# Side-chain substitutions in a nanobody directed at an LprI-like domain

The nanobody covers a largely helical surface of its target, a lysozyme inhibitor LprI-like N-terminal domain-containing protein from Alphaproteobacteria. Aromatic, methionine and leucine side chains make up much of this patch, with acidic residues along one edge.

Target sequence: MQTNLIYKIILPILLIGLAGHAQSADEPPEMTCYEPFSQFEMNQCALKAFELADIELNNEYKKALKAAIEIDGYLSDDLRGAKPALMAAQRAWIKYRDLACTSEGFSYRGGTMEPFLVSACKEDLTRARAERLHHLGE

Starting nanobody: QVQLVESGGGLVQVGGSLRLSCVVSGSIRRLYIMGWYRQAPGKRREMVADIISLGYAEYAGSVKGRFTISRDNAKKTSYLQMNNVKPEDTGVYYCRLASGGNYWGQGTQVTVSS

Here is the predicted structure of the unmutated complex.
């Protein structure tokens, strides 16, 4: 149930790797972004970078869930709660990320760089959260 | 603490060139948007140029073709190359960092004389 919410947030089609070379008119493979590009392309590149971070987050979250389930398996029934605590924390964190990055974007409100700043903020927070979850899943 | 330190301001003759530098120091993970703004006496602070971490830059119309913003991500530094300066370029130039917050330098004076 709560796991479905996390998976709905993680839906990007993502490739890993940036190469500093020109591509044809197709979408860049490995999600490389070349100069010069338009405002639309700049914003799309930032969005794709966030989507890559979101995939990494989902992978680390799955590992952390397995670790939480294992912790609960060693606990008596009245002390269990690792899995639901992690699920609730992740739901709250996703809401925080989206709202916090919307707030940060207001410094460029209505300008061409507002969507870029929002996406860059989401990417940064998502990578930091994935790192934290990595250690929980160890 | 995050600190922004400008350098390179001063007196320059009309048609001349000047290069401003801004070094970012302190605990900051990423430098999303670095920029240069200016304020002439009696006027509002205005954008001169912004550059993102991927190198895409935007300019105020009044400086496009004359000024170039660049950045060195490894040195946490942005540069404003000012060419063919005009009297209206006179003002205090401020470095800006938009990254998890808005950070400003103390400003450096640029004076264009004839």
């Amino acid at each position: 149930m709560q796991t479905n919410l996390i998976y709905k947030i993680i839906l990007p089609i993502l490739l890993i790797g940036l190469a500093g070379h020109a591509q044809s008119a197709d979408e860049p493979p490995e999600m490389t972004c070349y100069e010069p590009f338009s405002q639309f392309e700049m914003n799309q590149c930032a969005l794709k970078a966030f989507e890559l971070a979101d995939i990494e987050l989902n992978n680390e979250y799955k590992k952390a869930l397995k670790a939480a389930i294992e912790i609960d398996g060693y606990l008596s029934d009245d002390l269990r709660g690792a899995k639901p605590a992690l699920m609730a924390a992740q739901r709250a964190w996703i809401k925080y990320r989206d709202l916090a990055c919307t707030s940060e974007g207001f410094s460029y409100r209505g300008g061409t760089m507002e969507p870029f700043l929002v996406s860059a903020c989401k990417e940064d927070l998502t990578r930091a959260r994935a790192e934290r979850l990595h250690h929980l899943g160890e | 603490q995050v600190q922004l330190v400008e350098s390179g301001g001063g007196l320059v003759q009309v048609g001349g060139s000047l290069r401003l530098s801004c070094v970012v120091s302190g605990s900051i993970r990423r430098l999303y948007i670095m920029g240069w703004y200016r304020q002439a006496p009696g006027k509002r602070r205005e954008m001169v140029a912004d550059i993102i971490s991927l190198g895409y830059a935007e300019y105020a119309g009044s400086v496009k073709g004359r000024f170039t913003i660049s950045r060195d991500n490894a040195k946490k530094t942005s540069y404003l190359q000012m060419n063919n300066v005009k009297p209206e370029d006179t003002g205090v130039y401020y470095c800006r960092l938009a990254s998890g917050g808005n950070y400003w330098g103390q400003g450096t004076q640029v004076t264009v004389s004839s």

All structures and effects described here are computed from predicted complexes, and none is measured. Each step alters the template, the best design so far, and is compared with it. Numbering is sequential along each chain and follows no antibody scheme. Substitutions are always in the nanobody.

## 1. Positions 29 and 50

Isoleucine is put in place of Arg29 (CDR1), which forms a salt bridge with target Asp124, and leucine in place of Asp50 (CDR2), which hydrogen-bonds to target Tyr108 and lies against Met113. Predicted affinity is far lower, and no reliable binding mode emerges. Losing either polar interaction could be responsible.

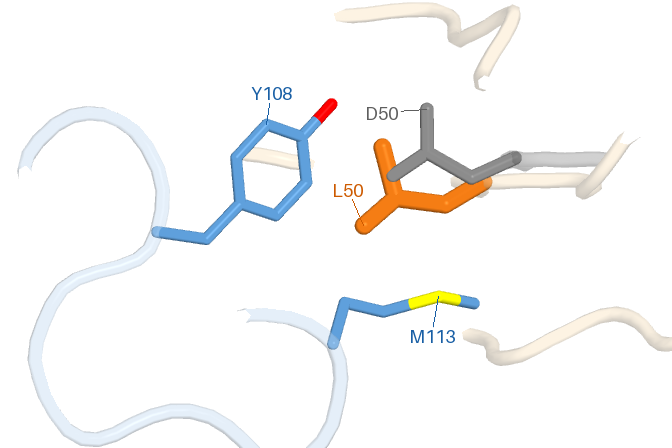
Leucine in place of Asp50 near Tyr108 and Met113, with the old side chain gray, the new one orange and target residues blue. In every panel, a dashed line is a polar contact in that particular model; the text goes by what most predictions agree on, which may be fewer bonds.

## 2. Positions 32 and 52

Tryptophan replaces Tyr32 (CDR1), which rests on target Leu117, Ala120, Cys121 and Asp124, hydrogen-bonding to the last. Threonine replaces Ile52 (CDR2), which contacts target Met42, Met113 and Phe116. The pair gives a much higher predicted affinity and becomes the template.

Both residues keep their neighbours, although the hydrogen bond goes. Nanobody Leu54 now reaches target Phe116, and Tyr56 reaches Gln39. The broader indole may cover the helix better, while the smaller threonine may let CDR2 settle closer.

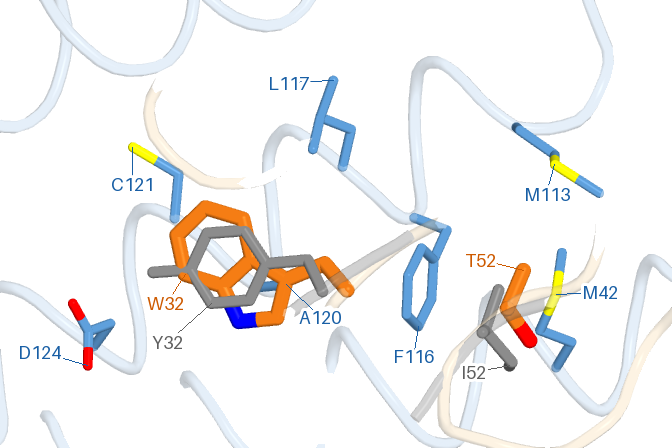
Trp32 and Thr52 with target Met42, Met113, Phe116, Leu117, Ala120, Cys121 and Asp124.

## 3. Positions 32 and 58

Threonine takes the place of Trp32 on the helix, and aspartate that of Glu58 (CDR2), which hydrogen-bonds to target Thr112 and touches Met113. Predicted affinity is lower. Thr32 contacts only target Phe116, and Asp58 loses the hydrogen bond. Both seem too short for their predecessors' roles, despite a salt bridge gained between nanobody Arg30 and target Glu123.

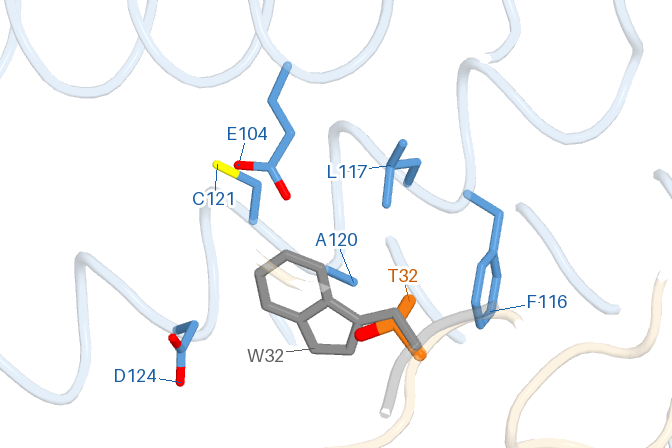
Threonine in place of Trp32, near target Phe116, Leu117, Ala120, Cys121 and Asp124.

## 4. Positions 53 and 102

This step has threonine in place of Ser53 (CDR2) and leucine in place of Asn102 (CDR3), residues that merely graze target Phe116 and Ser107, respectively. The result is a lower predicted affinity. Thr53 remains peripheral and Leu102 leans on Ser107, but nanobody Ala98 leaves target Tyr108, perhaps because CDR3 shifts.

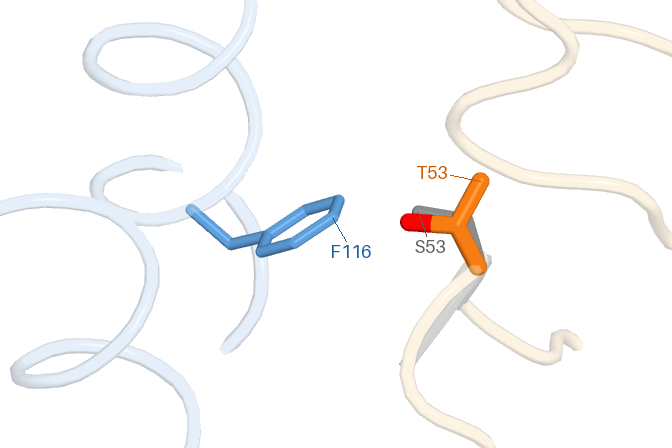
Threonine in place of Ser53, beside target Phe116.

## 5. Positions 32 and 96

Leucine replaces both Trp32, on the target's Leu117–Asp124 stretch, and Arg96 (CDR3), which lies against and hydrogen-bonds to target Tyr108. Predicted affinity is much lower, with no dependable placement of the nanobody. Leucine offers neither the indole's breadth nor arginine's hydrogen-bond donors, and either loss may matter.

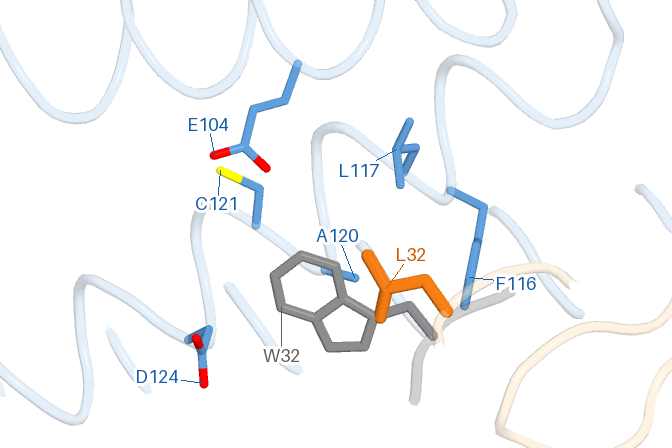
Leucine in place of Trp32, near target Leu117, Ala120, Cys121 and Asp124.

## 6. Positions 53 and 56

Threonine again replaces Ser53 at the margin of target Phe116, now with serine in place of Tyr56 (CDR2), which spans target Ser38, Gln39, Met42 and Met113. The variant is far lower in predicted affinity and cannot be positioned with confidence. Since Thr53 still allows a defined complex in step 4, losing the tyrosine ring is the likelier cause.

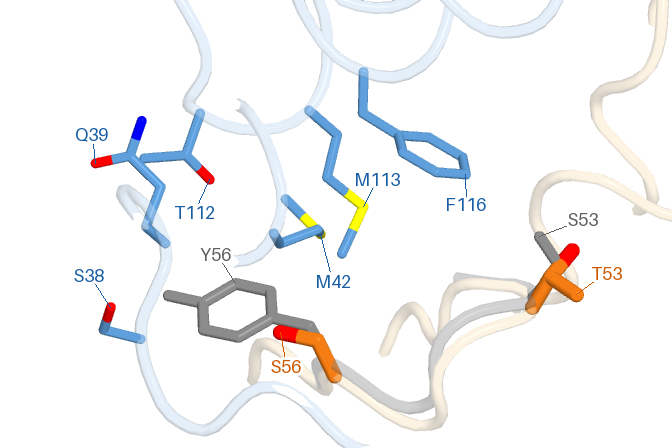
Ser56 and Thr53, overlaid on the template's pose, near target Ser38, Gln39, Met42, Met113 and Phe116.

## 7. Positions 32 and 52

Tyrosine returns in place of Trp32 on the helix, and leucine replaces Thr52 among target Met42, Met113 and Phe116. Predicted affinity is far lower, and the binding mode is unresolved. The starting design accommodates Tyr32, so suspicion falls on leucine, whose branching differs from that of threonine and isoleucine.

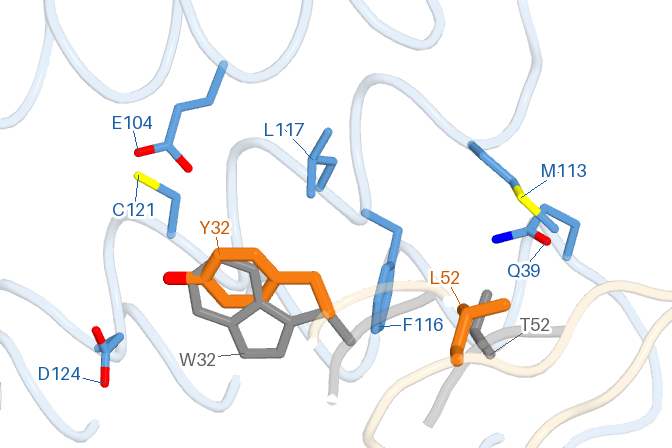
Tyr32 and Leu52 with target Met113, Phe116, Leu117, Cys121 and Asp124.

## 8. Positions 32 and 52

The same two sites receive arginine in place of Trp32 and isoleucine in place of Thr52. A much lower predicted affinity follows.

Arg32 forms salt bridges with target Glu123 and Asp124 but abandons Leu117 and Cys121, suggesting that charge pairing cannot replace nonpolar coverage here. Ile52 keeps the same partners, yet the Leu54 and Tyr56 contacts gained in step 2 disappear, consistent with threonine letting CDR2 sit closer.

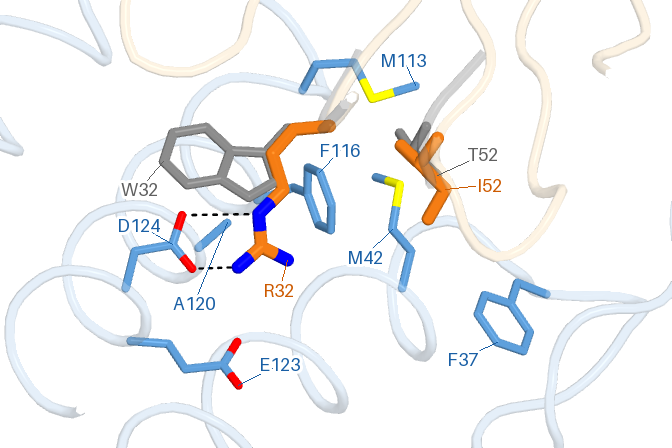
Arg32 and Ile52 with target Met42, Met113, Phe116, Ala120, Glu123 and Asp124.

## 9. Positions 52 and 54

Phenylalanine replaces Thr52, between the target's methionines and Phe116, and valine replaces Leu54 (CDR2), which touches target Pro36 and Phe116. Predicted affinity falls far below the template's, and no credible complex forms. The ring probably crowds position 52, although valine's shorter reach may contribute.

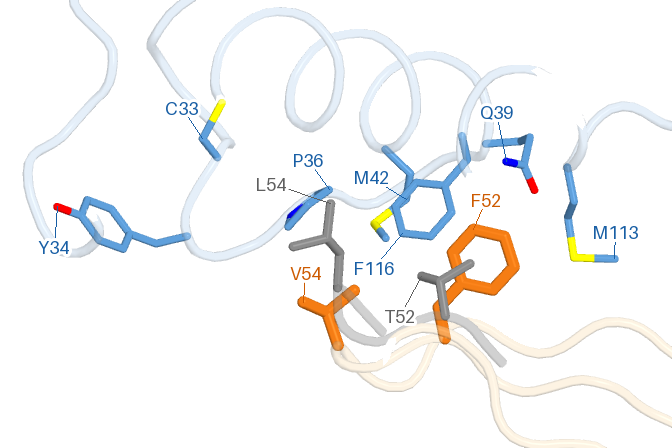
Phe52 and Val54 near target Pro36, Met42, Met113 and Phe116.

## 10. Positions 33 and 54

Leucine is put in place of Ile33 (CDR1), which contacts target Tyr108, Met113, Phe116 and Leu117, and phenylalanine in place of Leu54, beside target Pro36 and Phe116. Predicted affinity is lower.

Phe54 adds contacts with target Cys33, Met42, Cys45 and Ala46. However, Leu33 loses Phe116 and Leu117, nanobody Asp50 parts from Tyr108, and Arg30 trades Asp124 for Glu123. Losses at the centre appear to outweigh gains at the rim.

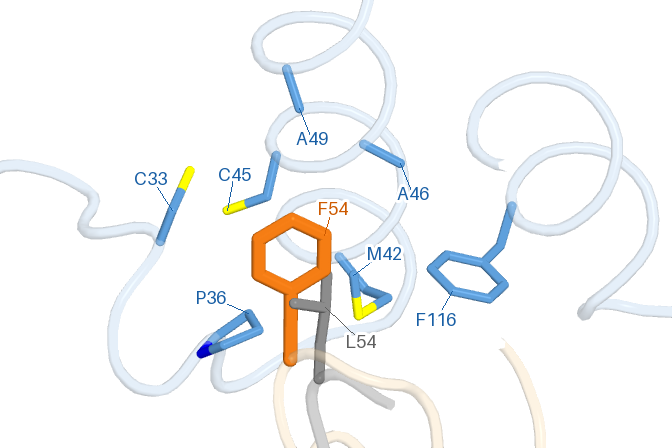
Phenylalanine in place of Leu54, among target Cys33, Pro36, Met42, Cys45, Ala46 and Phe116.

## 11. Positions 50 and 100

Threonine replaces Asp50, a hydrogen-bond partner of target Tyr108, and serine replaces Gly100 (CDR3), which only brushes target Glu104. The pair is far lower in predicted affinity, and its placement is uncertain. Threonine may be a poor substitute for the carboxylate, or CDR3 may need glycine's flexibility.

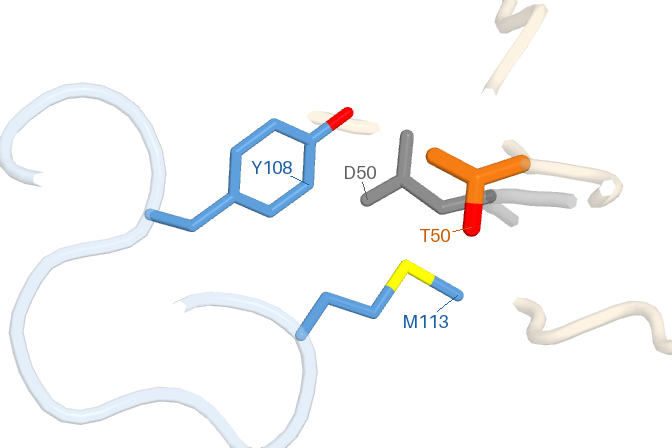
Threonine in place of Asp50, near target Tyr108 and Met113.

## 12. Positions 58 and 100

Here glutamine replaces Glu58, beside target Thr112 and Met113, and arginine replaces Gly100, at the fringe of target Glu104. Predicted affinity is much lower. Gln58 keeps the hydrogen bond to Thr112 but loses its packing, while Arg100 forms a salt bridge with target Asp124. These contacts hardly explain so large a decline; strain from replacing glycine is one possibility.

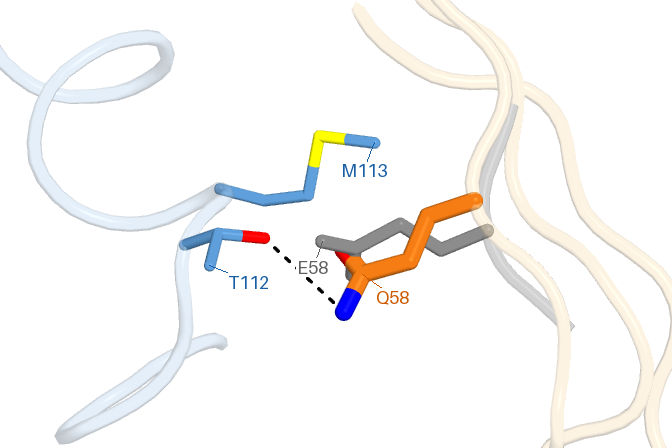
Glutamine in place of Glu58, beside target Thr112 and Met113.

## 13. Positions 50 and 52

Tyrosine stands in place of Asp50, next to target Tyr108 and Met113, and alanine in place of Thr52, next to Met42, Met113 and Phe116. The outcome is a far lower predicted affinity, without a trustworthy binding mode. Tyrosine may collide with Tyr108, and alanine may leave a gap.

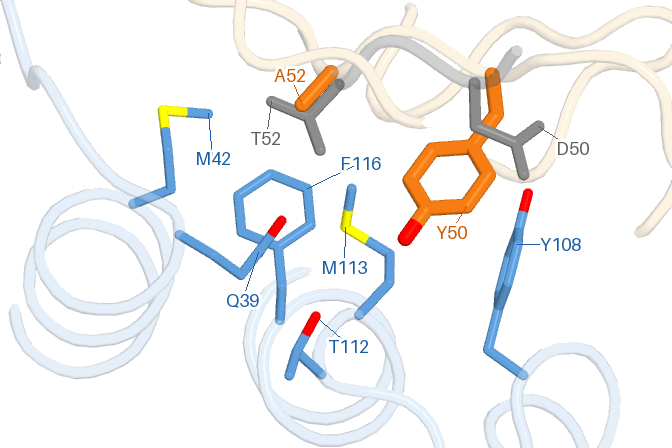
Tyr50 and Ala52 near target Met42, Tyr108, Met113 and Phe116.

## 14. Positions 30 and 102

Lysine replaces Arg30 (CDR1), which forms a salt bridge with target Asp124, and aspartate replaces Asn102, in slight contact with target Ser107. Predicted affinity is higher, and this variant becomes the template.

Lys30 rests against Asp124 without a salt bridge, Asp102 settles on Ser107, and nanobody Ala98 gains target Leu117, although Glu58 packs less against Thr112. A better-seated CDR3 is a plausible reason, but neither substitution is tested alone.

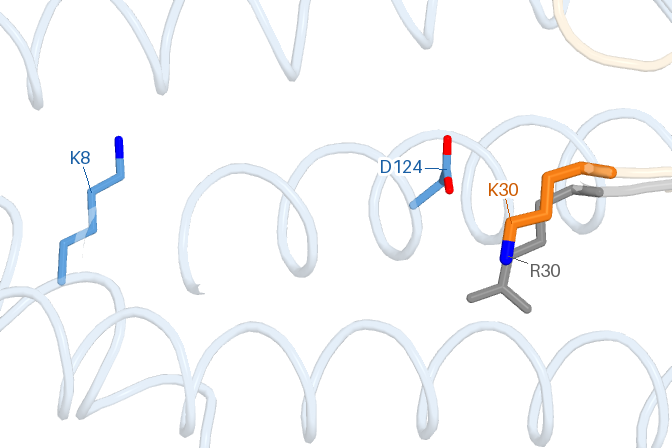
Lysine in place of Arg30, with target Lys8 and Asp124.

## 15. Positions 96 and 100

Tryptophan is put in place of Arg96, which now hydrogen-bonds to the backbone of target Ser107 while lying against Tyr108. Threonine replaces Gly100, near target Glu104. Predicted affinity is far lower, and the nanobody finds no settled orientation. A rigid indole probably cannot mimic arginine's reach, and threonine may constrain the loop.

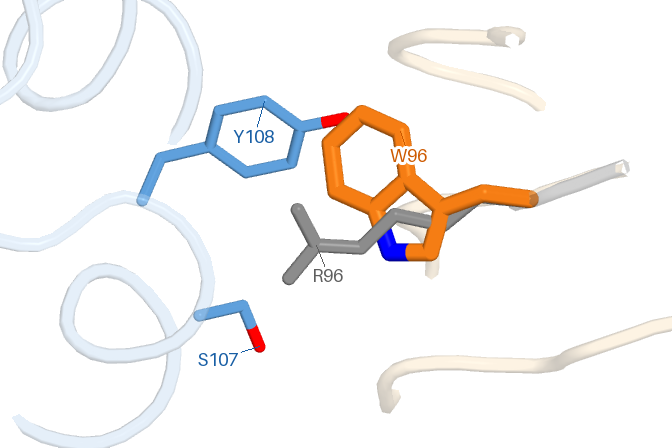
Tryptophan in place of Arg96, overlaid on the template's pose, near target Ser107 and Tyr108.

## 16. Positions 58 and 101

Aspartate replaces Glu58, hydrogen-bonded to target Thr112, and alanine replaces Gly101 (CDR3), which has no stable target contact. The variant has a much lower predicted affinity. As in step 3, Asp58 loses the hydrogen bond, presumably through its shorter reach. Ala101 makes no lasting contact, but its neighbour Asp102 leaves target Ser107, suggesting a disturbed loop.

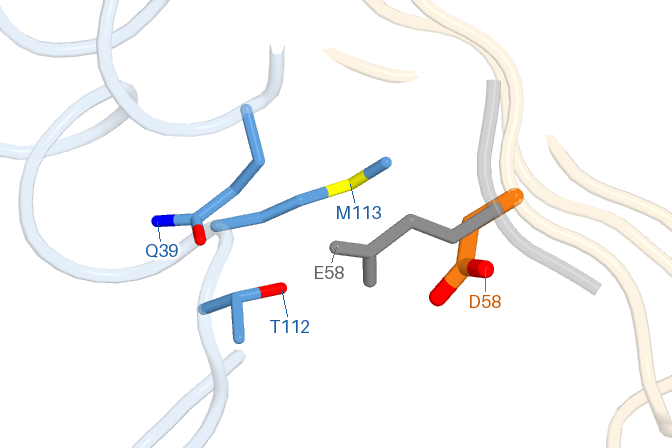
Aspartate in place of Glu58, near target Gln39, Thr112 and Met113.

## What the target asks of a binder

The best design is the template from step 14, carrying Lys30, Trp32, Thr52 and Asp102. Its predicted affinity is far higher than the starting design's, and its modelled interface is moderately confident.

Final nanobody: QVQLVESGGGLVQVGGSLRLSCVVSGSIRKLWIMGWYRQAPGKRREMVADITSLGYAEYAGSVKGRFTISRDNAKKTSYLQMNNVKPEDTGVYYCRLASGGDYWGQGTQVTVSS

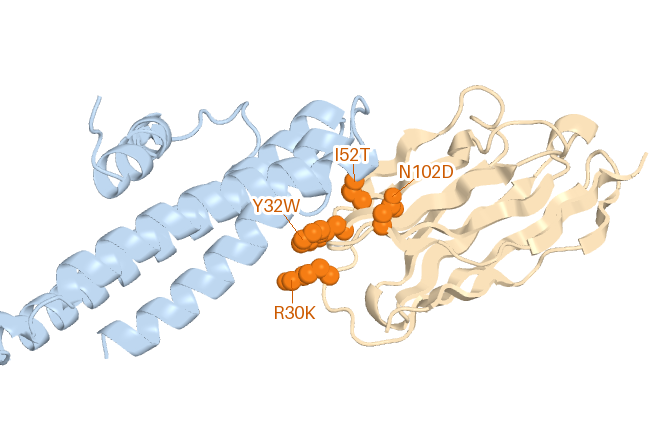
The final complex, with the target pale blue, the nanobody pale orange and side chains differing from the start as orange spheres.

Because substitutions come in pairs, preferences at single positions are inferred. The predictions favor close nonpolar coverage: a broad aromatic at nanobody position 32 over target Leu117, Ala120 and Cys121, isoleucine at 33 among Tyr108, Met113, Phe116 and Leu117, a compact threonine at 52, and Leu54 and Tyr56 against Phe116 and Met42, respectively.

Around this core, they favor polar side chains of suitable length: Asp50 for target Tyr108, Glu58 for Thr112, and Arg96 for Tyr108 and the Ser107 backbone. Lys30 and Asp102 suit the edges as a pair. The changes to avoid, by these predictions, are shrinking positions 32, 56 or 58, enlarging 52, replacing Asp50, Arg96 or the glycines at 100 and 101, and giving up nonpolar contact for salt bridges to the target's acidic edge.